Client: Here is the target, a DUF1934 domain-containing protein from Fusobacterium: MGGTAIKGNFILKIKDSYNEESFEKLAGEMEGELKEDIENINFFLKNSQNEYSIKLENKELSLIRNSENKLNINLKFNGEKNNFFYKIENFKQNFLVLGEKYSYNIKNKSFEFSYLLLDENHDEINKITITVEQL

The starting design is an antibody Fv: VH: QVQLVQSGAEVKKPGASVKVSCKAFGYTFVIYYIHWVRQAPGQGLEWVGWINNLMGNTNYAQKFQGRVTMTRDTSISTAYMELSRLRSDDTAVYYCARKEQKDRYFDIWGQGTMVTVSS VL: DIQMTQSPSSVSASVGDRVTIACRASESIGNELNWYQQRPGKAPQLLIYAASSLESGVPSRFSGSGSGTDFTLTINSLQPEDFATYYCQQSNRYPRTFGGGTKLEIK

Predicted complex (target, then binder):
């Protein structure tokens, strides 16, 4: 647990490679050393529908989204791909994910990261960019 | 056979809610968006919103913001649209449609679900 | 929001006629304009995407043209099965918006 925890309101935006985008307002907290070459940041955010845990540490990122389904994505930003498993009861779907970049914008008070979503043949399905802005 | 199959017709009173389902067959459900489009009797088409089946994030037309909720259950390849605080001008056929990503058109449509709101 | 204006709102025509339907966008949408056909009691079906590209399985008597703000759907040699309502739809930005429709009726 490093840095100072900041409680407040946030906007989370999700954008894909086809310019489909969404946003939602969330309340919660963030913790980390906020600088442009950011090395760690931790978010715990929620609203009435969704709960997010986003943790950057050691150039790796964990994204957990709890809603009707649980999404669990782990990213490395070193060219290495990770498995991303959709598993519900006896039904499962496997994908690959590849972290591309992350950054913190001090002026906008926003953390951003992006990753590729790939099929099992390593073909690109989509590119996802997530931005968390402190209000 | 790629298709979308919707739930049956609904009759509701003002103030109630309705939840329409849309089950996908013959393709990989989770990597496509499902859009919802409605059509009041004798009128044109109106976009309601979309859901990304993988992430679960949504985008709603402003006029439905606060009254519509789109969800999905990936284990059964089914998308849902729930519309609350119904009023008589919500009477319409509600369609689900799969969006073709490269060319940005709706390539597969469900058969439609008639929702009638009457006192 | 981008408003899509179709004209005419309805047209009466005979089998064999040539019919032209216009669609105008309130802002430039490049070529990101789709045309749908809706037969009575049925869901819409794609005819033309990207302003002029014919969807697979659609008869060659259908054609589309235009770019920017002004678009046209043309049906050459009208057939009995073409009596339906036609909608244009812009896909340039959200919300996706449709024209008001053009109802094609048999004379």
């Amino acid at each position: 647990m490093g840095g100072t925890a900041i409680k407040g309101n946030f906007i989370l935006k999700i954008k894909d490679s086809y310019n489909e985008e969404s946003f939602e307002k969330l309340a919660g907290e963030m913790e980390g050393e906020l600088k442009e070459d950011i090395e760690n940041i931790n978010f715990f955010l929620k609203n009435s529908q969704n709960e997010y845990s986003i943790k950057l540490e050691n150039k790796e990122l964990s994204l957990i989204r709890n809603s009707e389904n649980k999404l669990n994505i782990n990213l490395k930003f070193n060219g290495e791909k990770n498995n991303f498993f959709y598993k519900i009861e006896n039904f499962k779907q496997n994908f690959l994910v590849l972290g591309e970049k992350y950054s913190y914008n001090i002026k906008n008070k926003s953390f951003e990261f992006s990753y590729l979503l790939l099929d099992e043949n390593h073909d690109e399905i989509n590119k996802i960019t997530i931005t968390v802005e402190q209000l | 056979q790629v298709q979308l199959v919707q739930s049956g017709a609904e009759v509701k009173k003002p103030g109630a809610s309705v939840k329409v389902s849309c089950k996908a067959f013959g393709y990989t459900f989770v990597i496509y968006y499902i859009h919802w489009v409605r059509q009041a009797p004798g009128q044109g088409l109106e976009w309601v919103g979309w859901i990304n089946n993988l992430m679960g994030n949504t985008n709603y037309a402003q006029k439905f913001q606060g009254r519509v909720t789109m969800t999905r259950d990936t284990s059964i390849s089914t998308a849902y649209m729930e519309l609350s605080r119904l009023r008589s001008d919500d009477t319409a056929v509600y369609y689900c449609a799969r969006k073709e990503q490269k060319d940005r058109y709706f390539d597969i449509w469900g058969q439609g679900t008639m929702v009638t709101v009457s006192s | 929001d981008i408003q899509m204006t179709q004209s005419p709102s309805s047209v009466s025509a005979s089998v064999g006629d040539r019919v032209t339907i216009a669609c105008r966008a309130s802002e430039s949408i490049g070529n990101e304009l789709n045309w749908y056909q809706q037969r009575p009691g049925k869901a819409p079906q794609l005819l033309i995407y990207a302003a002029s590209s014919l969807e697979s399985g659609v008869p060659s008597r259908f054609s589309g043209s235009g770019s920017g703000t002004d678009f046209t759907l043309t049906i050459n040699s009208l057939q009995p099965e073409d009596f339906a309502t036609y909608y244009c739809q812009q896909s340039n930005r959200y919300p996706r918006t449709f024209g008001g429709g053009t109802k094609l009726e048999i004379k």

How does it sit?

Consultant: The structures are computed, and each effect comes from comparing modelled interfaces rather than from measurement. Numbering is sequential along each chain.

The antibody lies mainly across the target's strands. In CDR-H2, heavy L54 meets a hydrophobic patch of target F84, Y86, F95 and L117, while heavy M55 touches target L71. Target E20 is surrounded by heavy Y33, W50 and K99 and light Y94 and R96. This design is our first incumbent, the best so far, against which a step is compared.

Client: What does heavy K99->H do?

Consultant: It scores below the incumbent. The CDR-H3 lysine forms a salt bridge with target E20, which a shorter, mostly neutral histidine probably cannot maintain. The variant has no reliable pose to confirm that.

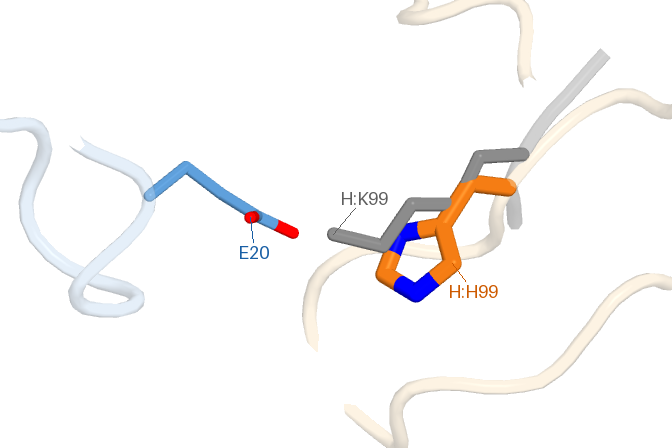
Heavy K99->H beside target E20, with the old side chain gray, the new one orange and target residues blue. Dashes in these pictures mark polar contacts in a single prediction; the text counts only contacts that most of the models share.

Client: And heavy N57->V?

Consultant: That edit is expected to hurt. The CDR-H2 asparagine rests against target I14 and S22 and hydrogen-bonds to the serine. Valine's side chain cannot make that bond, a plausible cause, although its placement is uncertain.

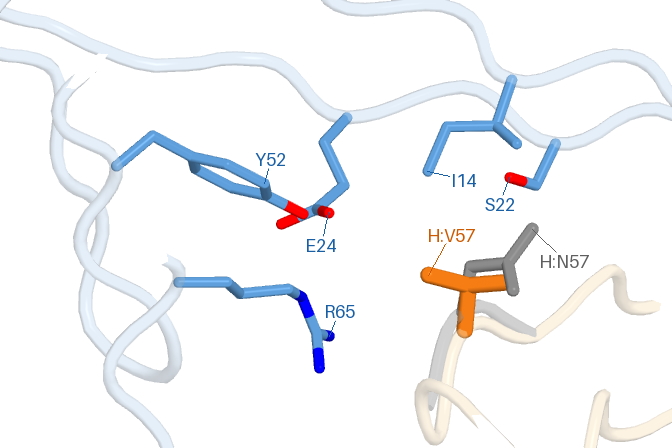
Heavy N57->V with target I14, S22 and their neighbours.

Client: What about heavy M55->R?

Consultant: Predicted affinity decreases sharply. Methionine touches target L71, and its backbone bonds to target R65. No dependable pose emerges for arginine, but a positive charge would likely suit neither neighbour.

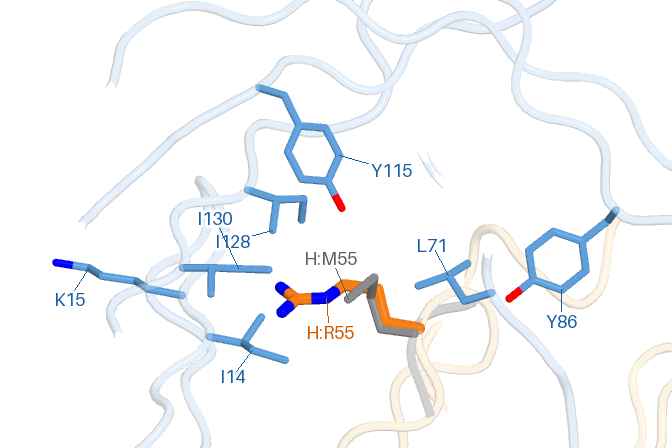
Heavy M55->R laid onto the earlier pose, with target residues including I14, L71 and Y86.

Client: Next door, heavy G56->S?

Consultant: It is predicted to be harmless, scoring about level, so the incumbent stays. Glycine only grazes target R65, whereas serine hydrogen-bonds to it. An added bond need not pay, since polar groups give up water to form it.

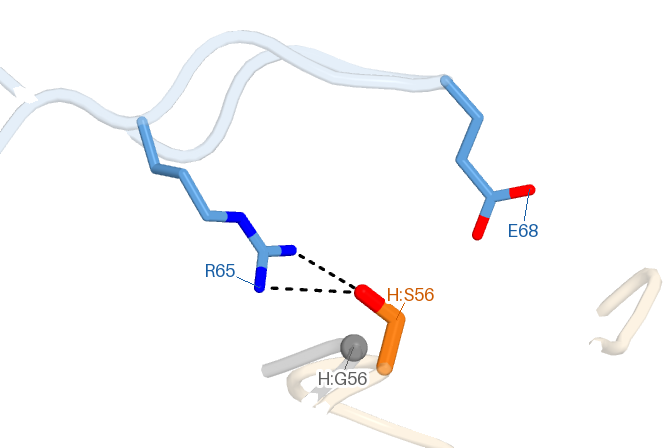
Heavy G56->S near target R65 and E68.

Client: How does light G30->S fare?

Consultant: It scores far above the incumbent and is carried forward. Neither residue holds a steady contact with the target, so the contacts do not explain the gain. Serine might restrain the CDR-L1 loop, but that is conjecture.

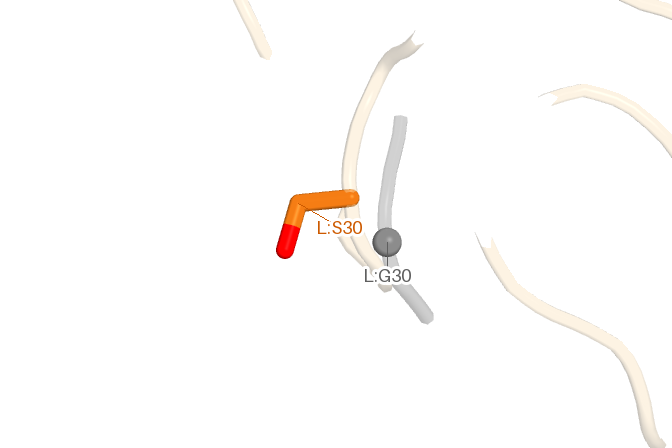
Light G30->S, with no target residue close enough to draw.

Client: What happens with heavy E100->F?

Consultant: Predicted affinity is about unchanged, and the edit is not kept. The CDR-H3 glutamate has no stable target partner, while phenylalanine reaches target I125. Heavy Q101 gains contacts with target I125 and N126, and heavy S75 with target E89, but heavy M55 stops packing against target R65. Broader contact brings no clear benefit here.

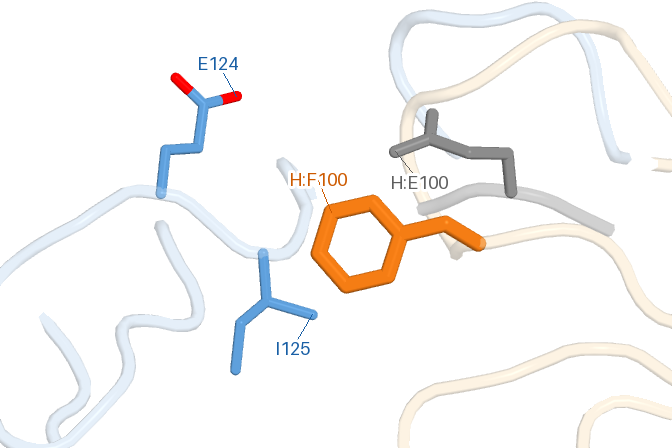
Heavy E100->F near target E124 and I125, with the old binder laid onto the new pose.

Client: And heavy Y33->L?

Consultant: This step is predicted to be very damaging. The CDR-H1 tyrosine leans on target E20 and hydrogen-bonds to target D16. Leucine keeps only the first contact, suggesting that the hydroxyl and its reach matter. Heavy M55 also loses its packing against target R65.

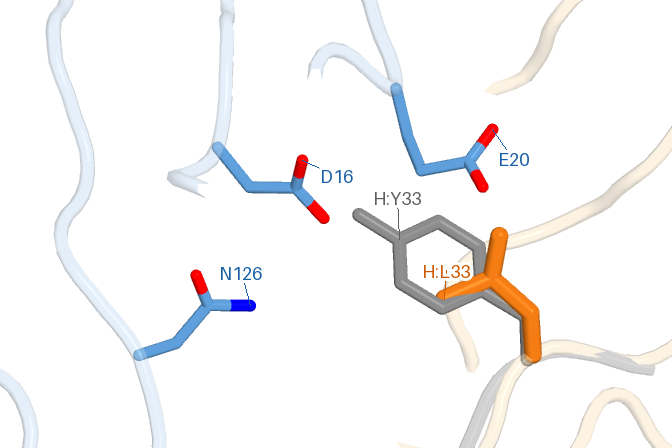
Heavy Y33->L with target D16, E20 and N126.

Client: What of heavy K102->L?

Consultant: It scores far below the incumbent. This CDR-H3 lysine lies against target Y18. Leucine may lack the necessary length or charge, but the variant's pose is too uncertain to say.

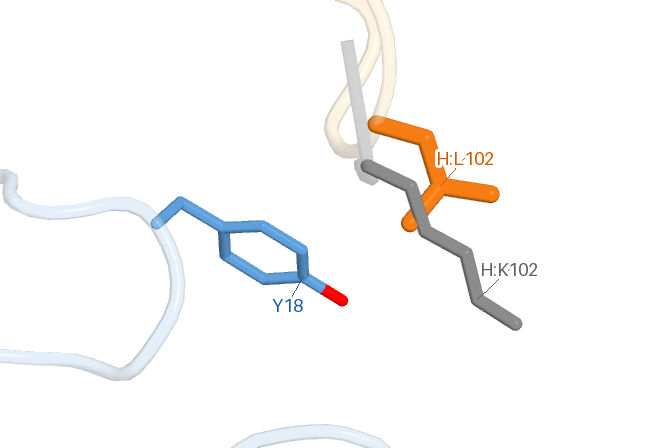
Heavy K102->L beside target Y18.

Client: How about heavy M55->F?

Consultant: It is expected to hurt badly. Phenylalanine retains methionine's contacts with target R65 and L71, including the backbone bond, and adds target I14, Y52 and L63. Those contacts do not explain the loss. Taken with arginine, the result suggests a site that prefers a side chain both flexible and uncharged.

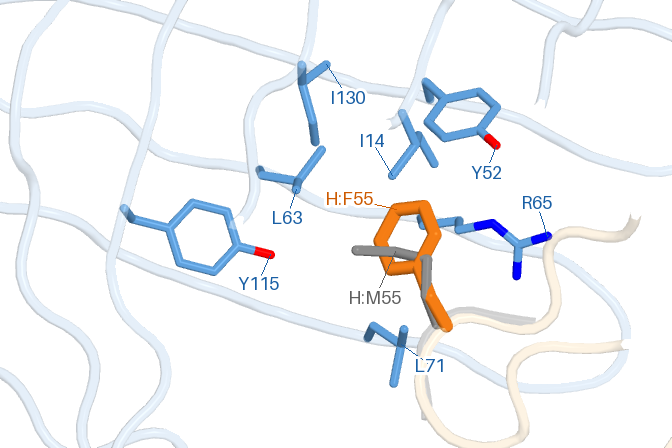
Heavy M55->F among target residues including I14, Y52, L63, R65 and L71.

Client: And heavy G56->T?

Consultant: Predicted affinity decreases. In this incumbent, glycine's backbone bonds to target R65, and threonine also bonds to that residue. However, heavy M55 trades packing against target R65 for I73, and heavy T74 trades target Y86 for F91. Since serine is tolerated in the starting design, threonine's extra methyl may be shifting the fit.

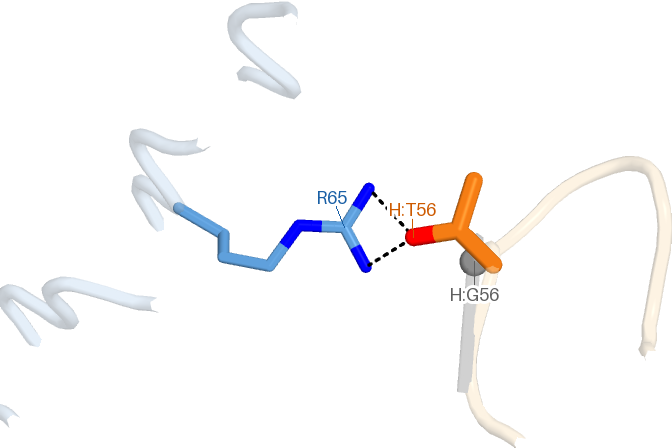
Heavy G56->T beside target R65.

Client: What does heavy N57->Q do?

Consultant: It is predicted to be very harmful. Glutamine still touches target I14 and S22 but loses the hydrogen bond to the serine, and packing shifts around heavy M55 and T74. Together with valine, this suggests that both polarity and length matter.

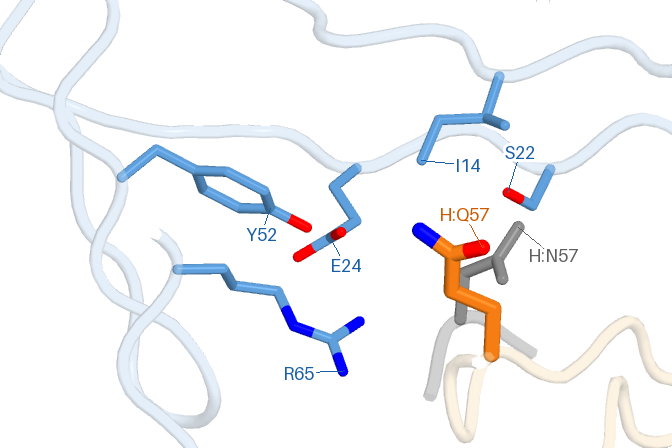
Heavy N57->Q with target I14, S22 and their neighbours.

Client: And heavy Y33->Q?

Consultant: It scores below the incumbent. Like leucine, glutamine stays against target E20 without bonding to target D16. Heavy V30 and M55 also lose packing against target F91 and R65, respectively. Polarity may soften the loss relative to leucine, but apparently cannot replace tyrosine's reach.

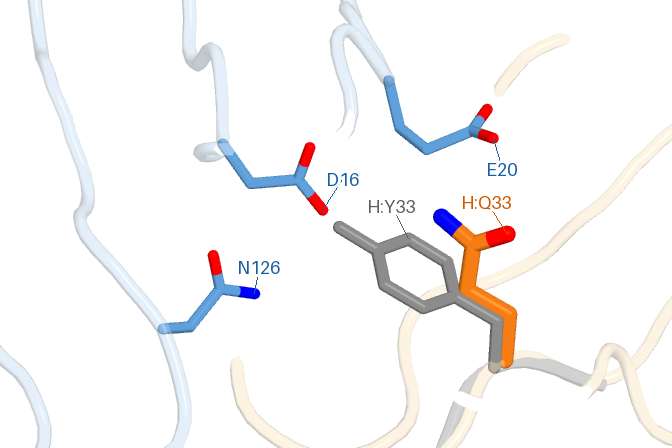
Heavy Y33->Q with target D16, E20 and N126.

Client: What about heavy W50->L?

Consultant: Predicted affinity decreases steeply. The CDR-H2 tryptophan spreads across target E20 and E21. Leucine probably cannot cover that surface, though the variant cannot be placed with confidence.

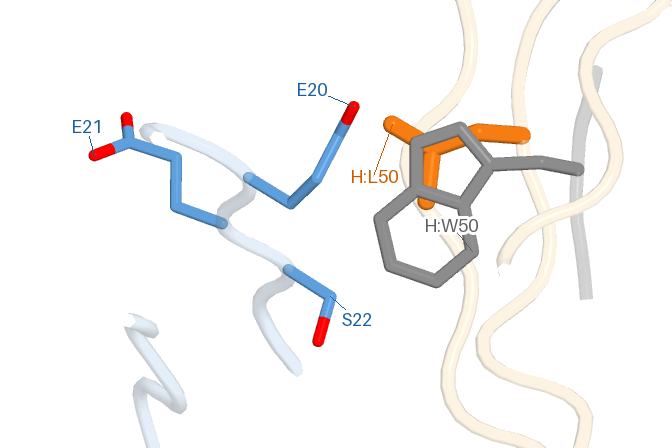
Heavy W50->L with target E20, E21 and S22.

Client: How does light E32->Y do?

Consultant: It is predicted to be helpful, and the variant becomes the incumbent. Neither residue at this CDR-L1 position touches the target consistently. Heavy R104 and light R96 both gain hydrogen bonds to target N19, so tyrosine may act indirectly by positioning nearby loops.

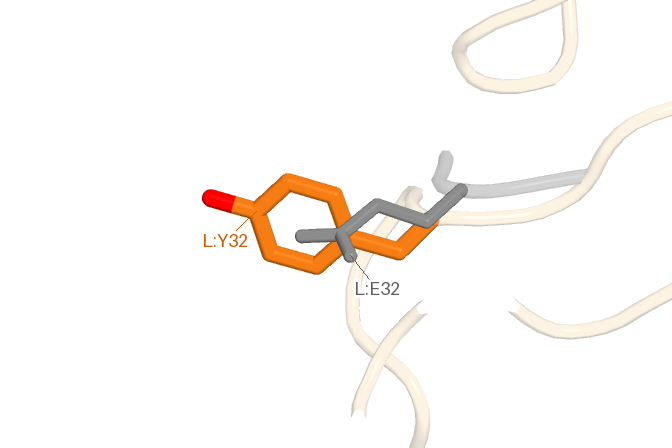
Light E32->Y, with no target residue close enough to draw.

Client: And light Y94->Q?

Consultant: Predicted affinity increases, so this edit is kept. The CDR-L3 tyrosine touches and hydrogen-bonds to target E20. Glutamine preserves the packing but bonds to the backbone of target E21 instead.

Elsewhere, heavy K102 leaves target Y18 to bond with the backbone of target E124, and heavy R104 takes over against that tyrosine. Heavy T74 replaces heavy L54 in bonding to target Y86, and heavy W50 loses contact with target S22. The benefit may come from glutamine's new bond or from this wider adjustment.

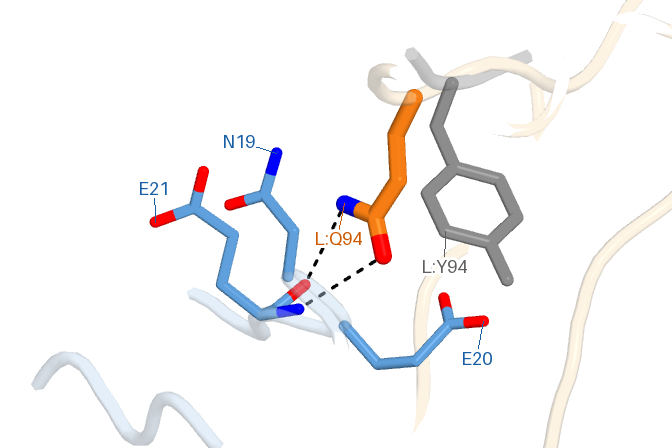
Light Y94->Q with target N19, E20 and E21.

Client: Which design is best overall?

Consultant: The one carrying light G30->S, E32->Y and Y94->Q, with the heavy chain unchanged. It scores far above the start, and its predicted interface is confident. Its sequence is: VH: QVQLVQSGAEVKKPGASVKVSCKAFGYTFVIYYIHWVRQAPGQGLEWVGWINNLMGNTNYAQKFQGRVTMTRDTSISTAYMELSRLRSDDTAVYYCARKEQKDRYFDIWGQGTMVTVSS VL: DIQMTQSPSSVSASVGDRVTIACRASESISNYLNWYQQRPGKAPQLLIYAASSLESGVPSRFSGSGSGTDFTLTINSLQPEDFATYYCQQSNRQPRTFGGGTKLEIK

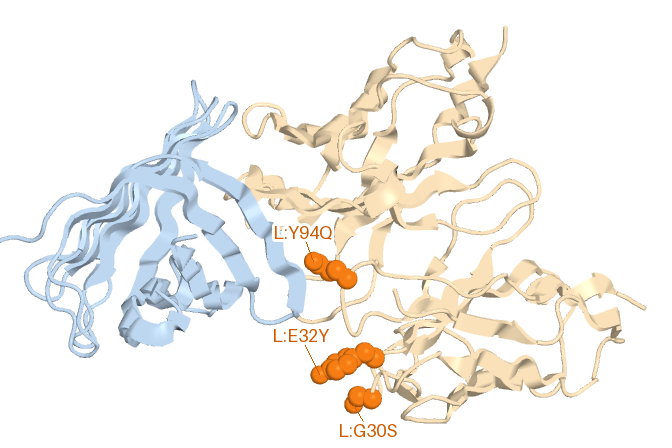
The final complex, with the target pale blue, the binder pale orange and side chains that differ from the start as orange spheres.

Client: So what does this target want from a binder?

Consultant: The predictions favor aromatic and positive side chains around target E20: heavy Y33, which also reaches target D16, heavy W50 and light R96. They favor keeping lysine at heavy 99 and 102 too, although the heavy K99 salt bridge is not among the final contacts.

In CDR-H2, heavy L54 covers the hydrophobic patch, though no step tests it. Beside it, the preference is for flexible, uncharged heavy M55, glycine or serine at heavy 56, and short, polar heavy N57 bonding to target S22.

On the light chain, the predictions favor glutamine at 94, facing the target's backbone, with serine at 30 and tyrosine at 32 outside direct contact. They argue against shrinking heavy Y33 or W50, putting arginine or a rigid ring at heavy 55, branching heavy 56, or lengthening heavy 57. Extra contacts alone are a poor guide to predicted affinity here.